Engineer: The target is a DUF5640 domain-containing protein from Sphingobacteriaceae, or possibly one domain of it: MMKNYLQYIVISFFVIVFTSCKNPAEKNKIMGNWRSEDKKTGLKITAKEFTLDEGEDPIAESYFVKGDTIFTSYEGAQPYTKFAVKDLTDKSMTLVYPDSTTVTFVR

The starting binder is a 121-residue nanobody: QVQLVESGGGMVQPGGSLRLSCAASGFTIRESGMYWVRRAPGKGPEWVSTITRFIGRTSYADSVEGRFTISRDNAKNTLYLQMNSLKPEDTALYYCAKTDDHYSGGEFDYWGQGTQVTVSS

Backbone model:
């Protein structure tokens, strides 16, 4: 009667691990040309550069992704600017800015 | 209805300081690019400074960089220009401005009435 508890624990752990996996913000999923829902902000993400277009002379920045967060910097210099990614789909993502303001980008 | 109201101008000696304010209503300044523009006597408008929406990157005209600082208080919906080391050539009517469409080639959609800054000995 108790001989199957280890098997249930392993199966339950295995299922929890697979069903609880988060989809981190991967470079290939966020790369592309995005526009904010109000159409006033452009965002271009390439393999190497993250460019927010909020007005004249947008600055392309280096970036990397760790977990759900995009870390940007001018020419690799600290401090990094952090944008958390939420609700990522093929056509939409929401960035949480350093001041906790959110902007939804679509394509 | 969008409204921008500048204040804080006045007369100062060269080397003096002033802080301009721009009270905004009808929109949230955090969600818009904001600008300071000045018009000197007998001249057209000259861009002074920009603060971008949300992230708040700042930029300045060469003539004021290192002396002027743009900032905003999002809780008060107010834009500021701190002007230090003022020179006679900074004498102008100062406006804050915004645009609804930054793809419009640099034209501003909304302006305040302006506040006068006069720098003279």

Where is the site?

Analyst: It spans target strands carrying residues such as Arg35, Glu61, Phe83 and Tyr97, and loops including Asp38 to Lys40 and Glu54 to Ile59. Every structure and binding outcome here comes from computation rather than experiment. Numbering is sequential along each chain, with no antibody scheme.

Engineer: Is lysine in place of Phe54, in CDR2, bad news for binding?

Analyst: Yes, it is predicted to be worse, so the start remains the current lead. The edit trades an aromatic ring for a flexible, charged chain, but neither design has a reliable pose, so contacts cannot explain the result.

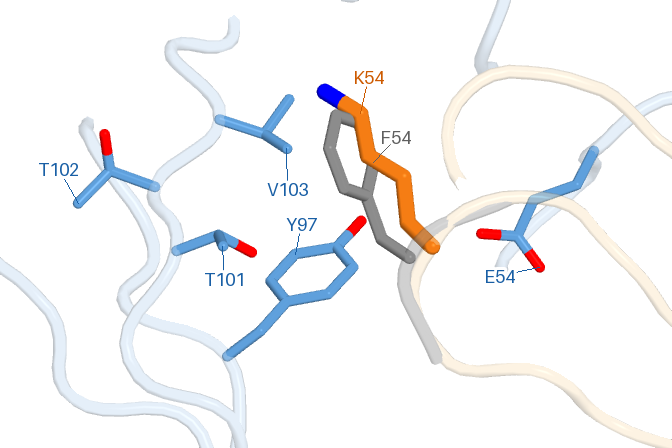
Lysine in place of Phe54, with the old side chain gray, the new one orange, and target residues including Glu54, Tyr97 and Thr101 blue. Dashes in these pictures mark polar contacts in a single prediction; only those that persist from model to model count as bonds in the text.

Engineer: Does asparagine in place of Tyr103, in CDR3, outperform the current lead?

Analyst: No, it is predicted to underperform. A small polar amide replaces the ring, and the binder's placement stays too uncertain to say why that hurts.

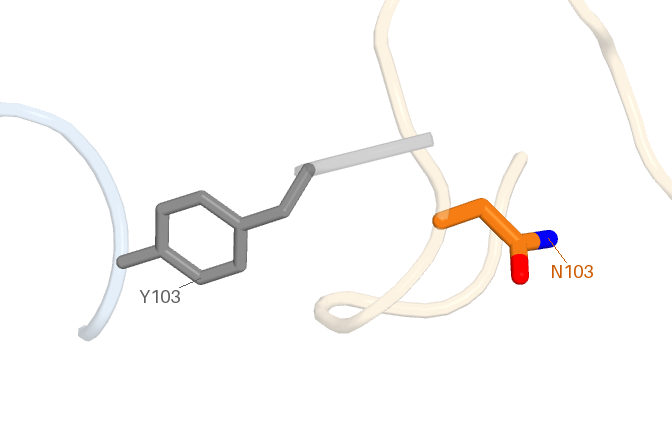
Asparagine in place of Tyr103, with the old binder laid onto the new pose and no target residue near enough to draw.

Engineer: How would you describe the impact of lysine in place of Arg57, in CDR2?

Analyst: Negative, by prediction. Lysine keeps the charge but offers fewer hydrogen-bonding options. Without a dependable pose, the cause remains open.

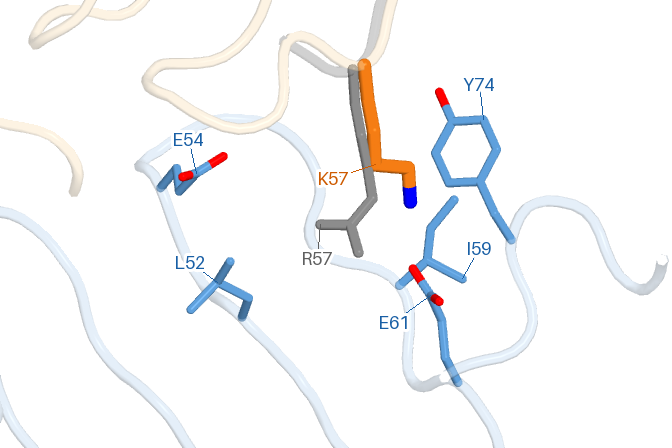
Lysine in place of Arg57, with target residues including Ile59, Glu61 and Tyr74.

Engineer: Is phenylalanine in place of Tyr103 bad news?

Analyst: No, the prediction is good news, and this variant becomes the current lead. The binder now takes a credible pose, with Phe103 against the target's Arg35, Lys40, Thr41 and Asp53. Only a hydroxyl is removed, which suggests that this spot accepts a ring but accommodates a polar tip poorly.

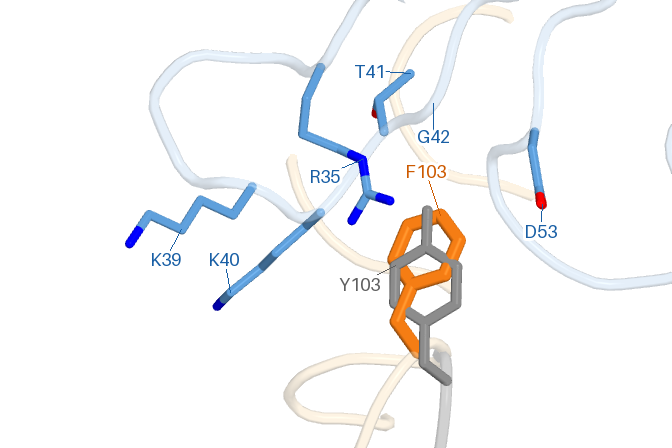
Phenylalanine in place of Tyr103, with target residues including Arg35, Lys40, Thr41 and Asp53.

Engineer: Does lysine in place of Thr50, in CDR2, outperform that design?

Analyst: Yes, it is predicted to, and the edit carries forward. Threonine touches and hydrogen-bonds to the target's Glu56. Lysine still touches it, and bonds to the target backbone at Gly55, Glu56 and Asp57, plausibly because its long reach brings an amino group to the loop's carbonyls.

The pose also shifts. Binder Tyr35 and Trp47 now meet target Glu56, and Tyr35 bonds to the backbone of target Glu54. Binder Arg30 loses its packing with target Thr101, as does binder Ile55 with target Glu54 and Phe83.

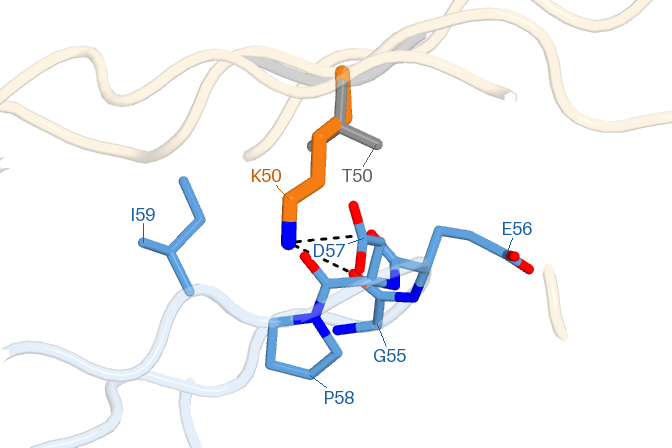
Lysine in place of Thr50 beside target residues Gly55 to Ile59, with the old binder laid onto the new pose.

Engineer: What is the impact of tryptophan in place of Phe54?

Analyst: Strongly negative, in the prediction. Phenylalanine rests against the target's Tyr97 and Thr101, whereas tryptophan leaves no reliable pose. Its double ring may be too bulky there.

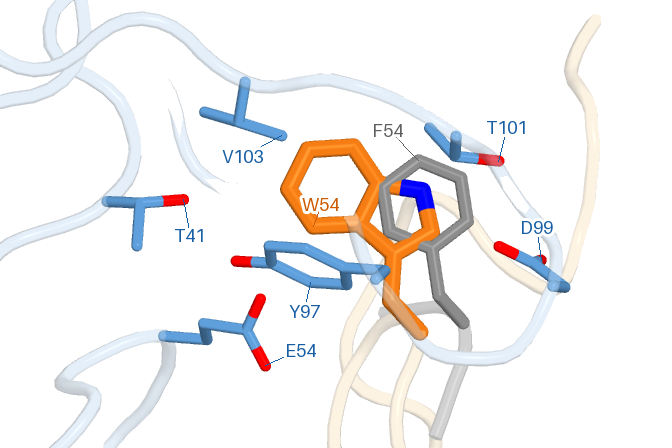
Tryptophan in place of Phe54, with target residues including Tyr97, Thr101 and Val103.

Engineer: Is alanine in place of Glu31, in CDR1, bad news?

Analyst: Yes, predicted binding is far worse, and the pose becomes uncertain. Glutamate only grazes the target's Lys40, which hardly explains so large a drop. Longer-range charge attraction might contribute.

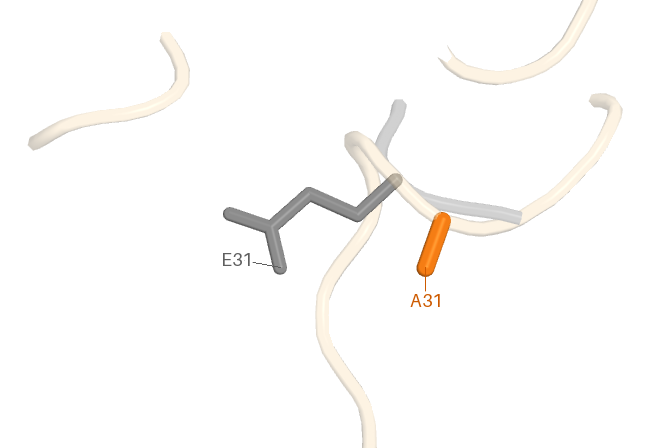
Alanine in place of Glu31, with no target residue near enough to draw.

Engineer: Does glycine in place of His102, in CDR3, outperform the current lead?

Analyst: No, it is predicted to underperform badly. Histidine lies against the target's Lys40, Asp53 and Glu54, bonds to the backbone of that Asp53, and pairs backbone to backbone with target Lys39. Glycine gives no trustworthy pose, probably because it removes the side chain and loosens the loop.

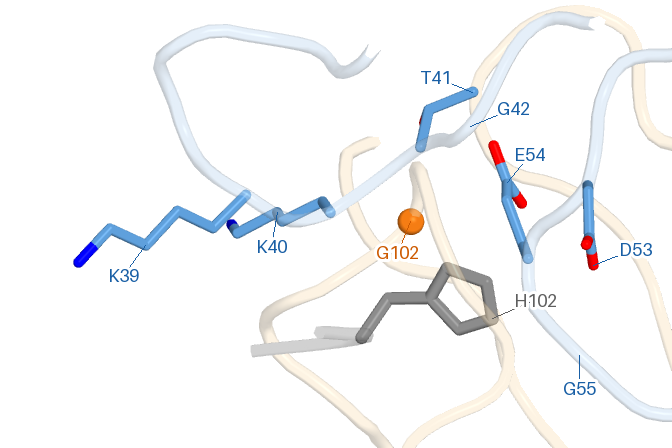
Glycine in place of His102, laid onto the earlier pose, with target residues including Lys39, Lys40, Asp53 and Glu54.

Engineer: How would you describe the impact of tyrosine in place of Phe103?

Analyst: Very negative, as computed. Phenylalanine here sits against the target's Arg35, Lys39, Thr41 and Gly42. Restoring the hydroxyl leaves the pose unresolved, so binder Lys50 apparently cannot compensate for it.

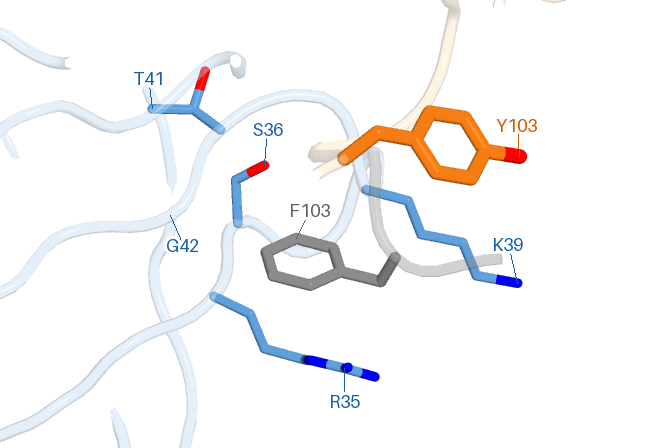
Tyrosine in place of Phe103, laid onto the earlier pose, with target residues including Arg35, Lys39, Thr41 and Gly42.

Engineer: Is tyrosine in place of Phe108, in CDR3, bad news?

Analyst: No, predicted binding is far better, making this the current lead. Phenylalanine only brushes the target's Glu56, while tyrosine presses against it and forms a hydrogen bond. Here an added hydroxyl finds an acceptor, which likely helps. Binder His102 also gains a bond to target Asp53, and binder Arg53 no longer has its charge close to that of target Lys40.

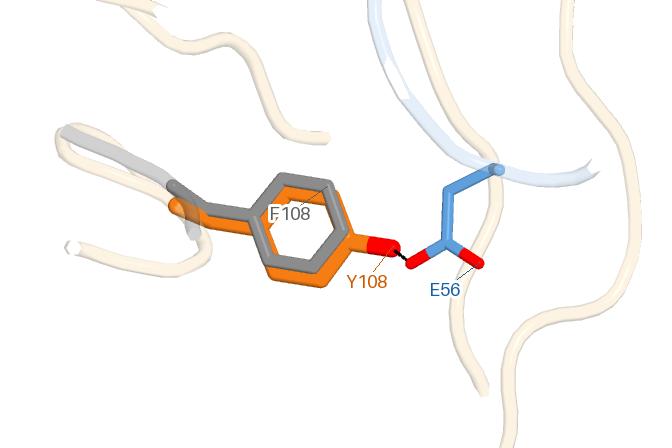
Tyrosine in place of Phe108, with target Glu56.

Engineer: Does methionine in place of Arg57 outperform that design?

Analyst: No, it falls far behind in the prediction. Arginine makes a salt bridge to target Glu61, leans on target Tyr74 and hydrogen-bonds to target Thr81. Neutral methionine contacts only target Ile59. Binder Thr52 gains contact with target Glu54, but packing seems a poor substitute for those polar links.

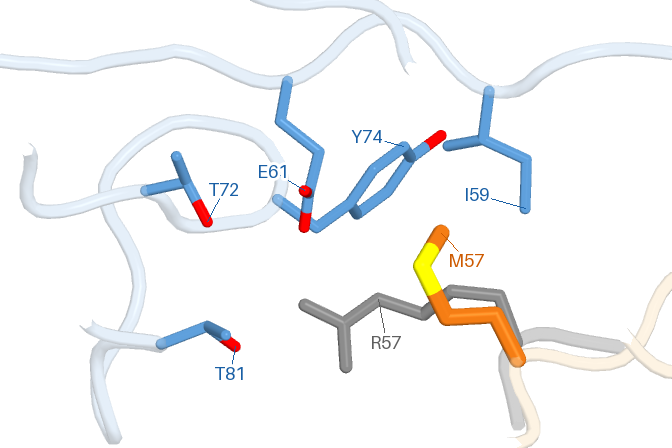
Methionine in place of Arg57, with target residues including Ile59, Glu61, Tyr74 and Thr81.

Engineer: What is the impact of leucine in place of Ile55, in CDR2?

Analyst: Negative, as modelled. Both meet the target's hydrophobic Phe83, Tyr97 and Pro98, so the local contacts do not explain it. Binder Tyr108 loses its packing with target Glu56, hinting that different branching alters how the binder sits.

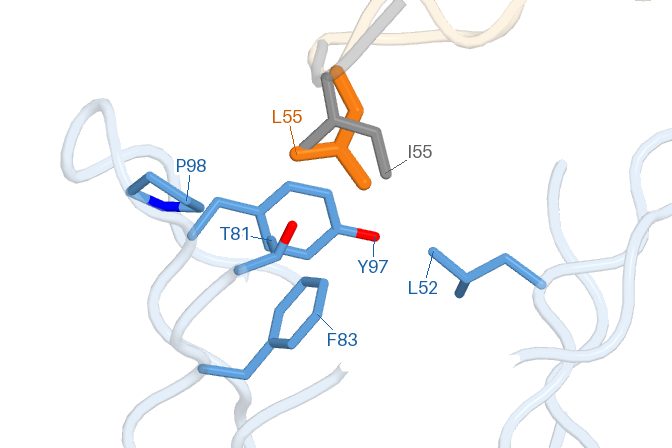
Leucine in place of Ile55, with target residues including Phe83, Tyr97 and Pro98.

Engineer: Is histidine in place of Tyr35, in CDR1, bad news?

Analyst: Yes, binding is expected to weaken. Histidine keeps the contact with target Glu56 but loses the hydrogen bond to the backbone of target Glu54, probably for lack of reach. Binder Lys98 is no longer close to the like charge of target Lys40, but that seems insufficient to compensate.

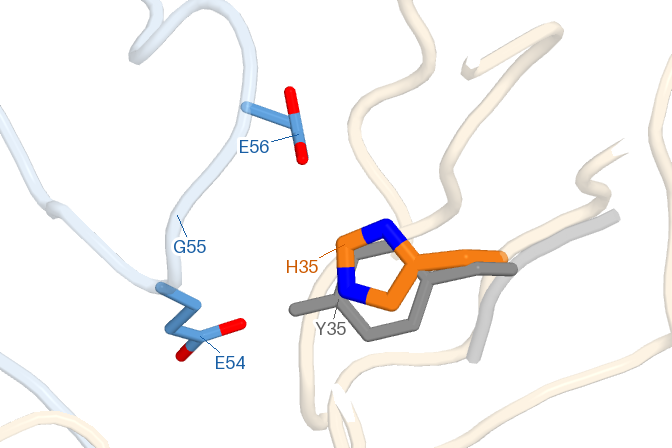
Histidine in place of Tyr35, with target Glu54, Gly55 and Glu56.

Engineer: Does leucine in place of Arg57 outperform the current lead?

Analyst: No, it is predicted to do much worse. The pose shifts, and leucine merely skims the target's Ile59 and Glu61. As with methionine, the salt bridge and hydrogen bond disappear, suggesting that this position needs a long, positively charged donor.

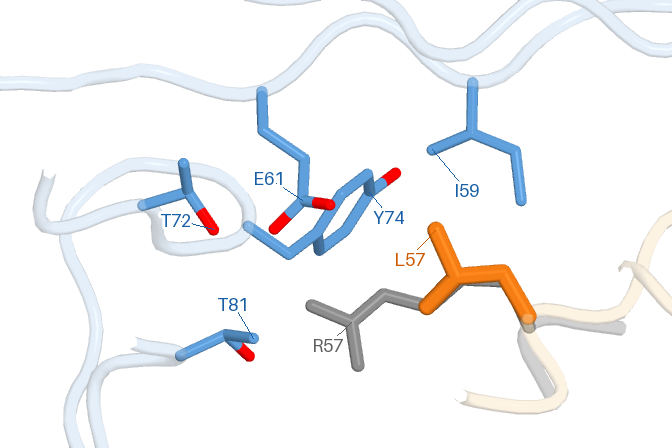
Leucine in place of Arg57, with target residues including Ile59, Glu61, Tyr74 and Thr81.

Engineer: With binder Tyr108 present, what is the impact of glycine in place of His102?

Analyst: Again strongly negative, by prediction. A pose survives, but glycine has only a glancing contact with target Lys40, and the bonds to target Lys39 and Asp53 vanish. Binder Asp101 also parts from target Lys39, and binder Phe103 from target Gly42, so histidine may brace its neighbors. Easing the repulsion between binder Lys98 and target Lys40 does not rescue the variant.

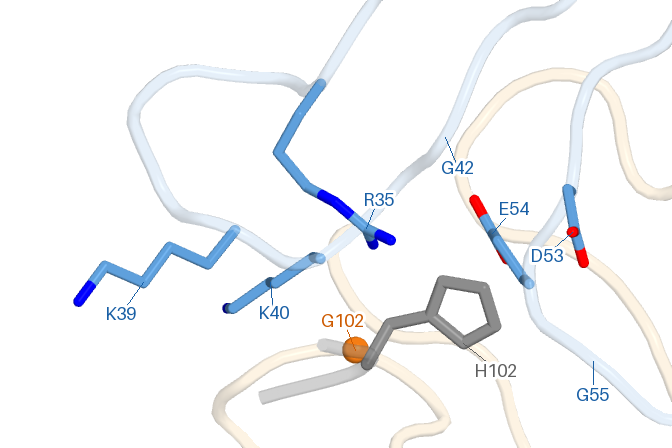
Glycine in place of His102, with target residues including Lys39, Lys40, Gly42 and Asp53.

Engineer: Is asparagine in place of Asp100, in CDR3, bad news?

Analyst: Yes, the predicted loss is large. Aspartate forms a salt bridge with the target's Lys40. Asparagine is similar in shape but neutral, and yields no dependable pose, so the charge appears to matter.

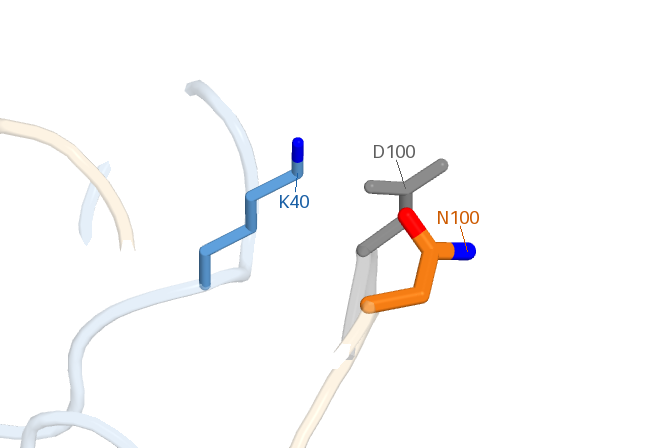
Asparagine in place of Asp100, with target Lys40.

Engineer: Does tyrosine in place of Ser59, in CDR2, outperform the current lead?

Analyst: No, its computed binding is far poorer. Serine sits against target Asp57, whereas tyrosine reaches the target's Ile59 and Tyr74. Target Asp57 also loses its contact with the binder's framework Trp47 and its backbone bond to binder Lys50. The larger ring may pry this loop away.

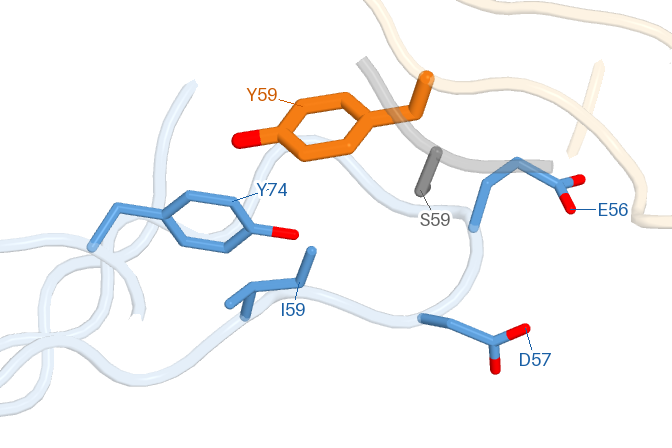
Tyrosine in place of Ser59, with target Glu56, Asp57, Ile59 and Tyr74.

Engineer: Which design is best overall?

Analyst: The one with phenylalanine in place of Tyr103, lysine in place of Thr50 and tyrosine in place of Phe108. It is predicted to bind far better than the start, with a confidently modelled interface: QVQLVESGGGMVQPGGSLRLSCAASGFTIRESGMYWVRRAPGKGPEWVSKITRFIGRTSYADSVEGRFTISRDNAKNTLYLQMNSLKPEDTALYYCAKTDDHFSGGEYDYWGQGTQVTVSS

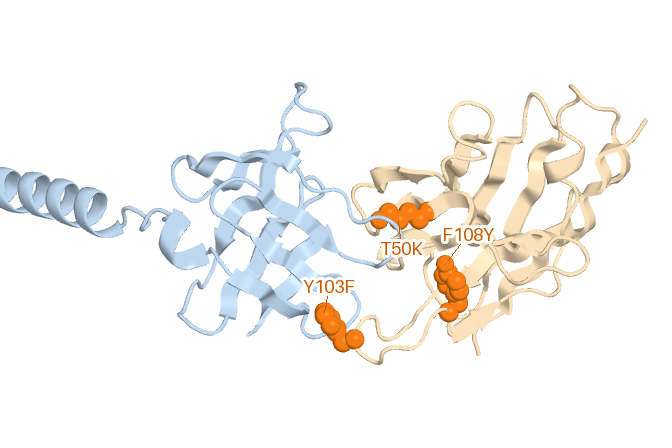
The whole complex, with the target pale blue, the binder pale orange and the side chains that differ from the start as orange spheres.

Engineer: What does this target want from a binder?

Analyst: Along the target's acidic Glu54 to Asp57 loop, the predictions favor hydrogen-bond donors with reach: binder Tyr35, Lys50 and Tyr108, with a small Ser59 alongside. Around the target's Lys39 and Lys40, they favor the binder's negative Asp100, hydrogen-bonding His102 and plain aromatic Phe103. Binder Phe54 and Ile55 suit the hydrophobic patch around target Tyr97, and binder Arg57 supplies the charge for target Glu61.

On the binder, the predictions argue against neutralizing Glu31 or Asp100, replacing Arg57 even with lysine, shrinking Tyr35 or His102, adding bulk at 54 or 59, putting a charge at 54 or a polar group at 103, and changing the branching at 55.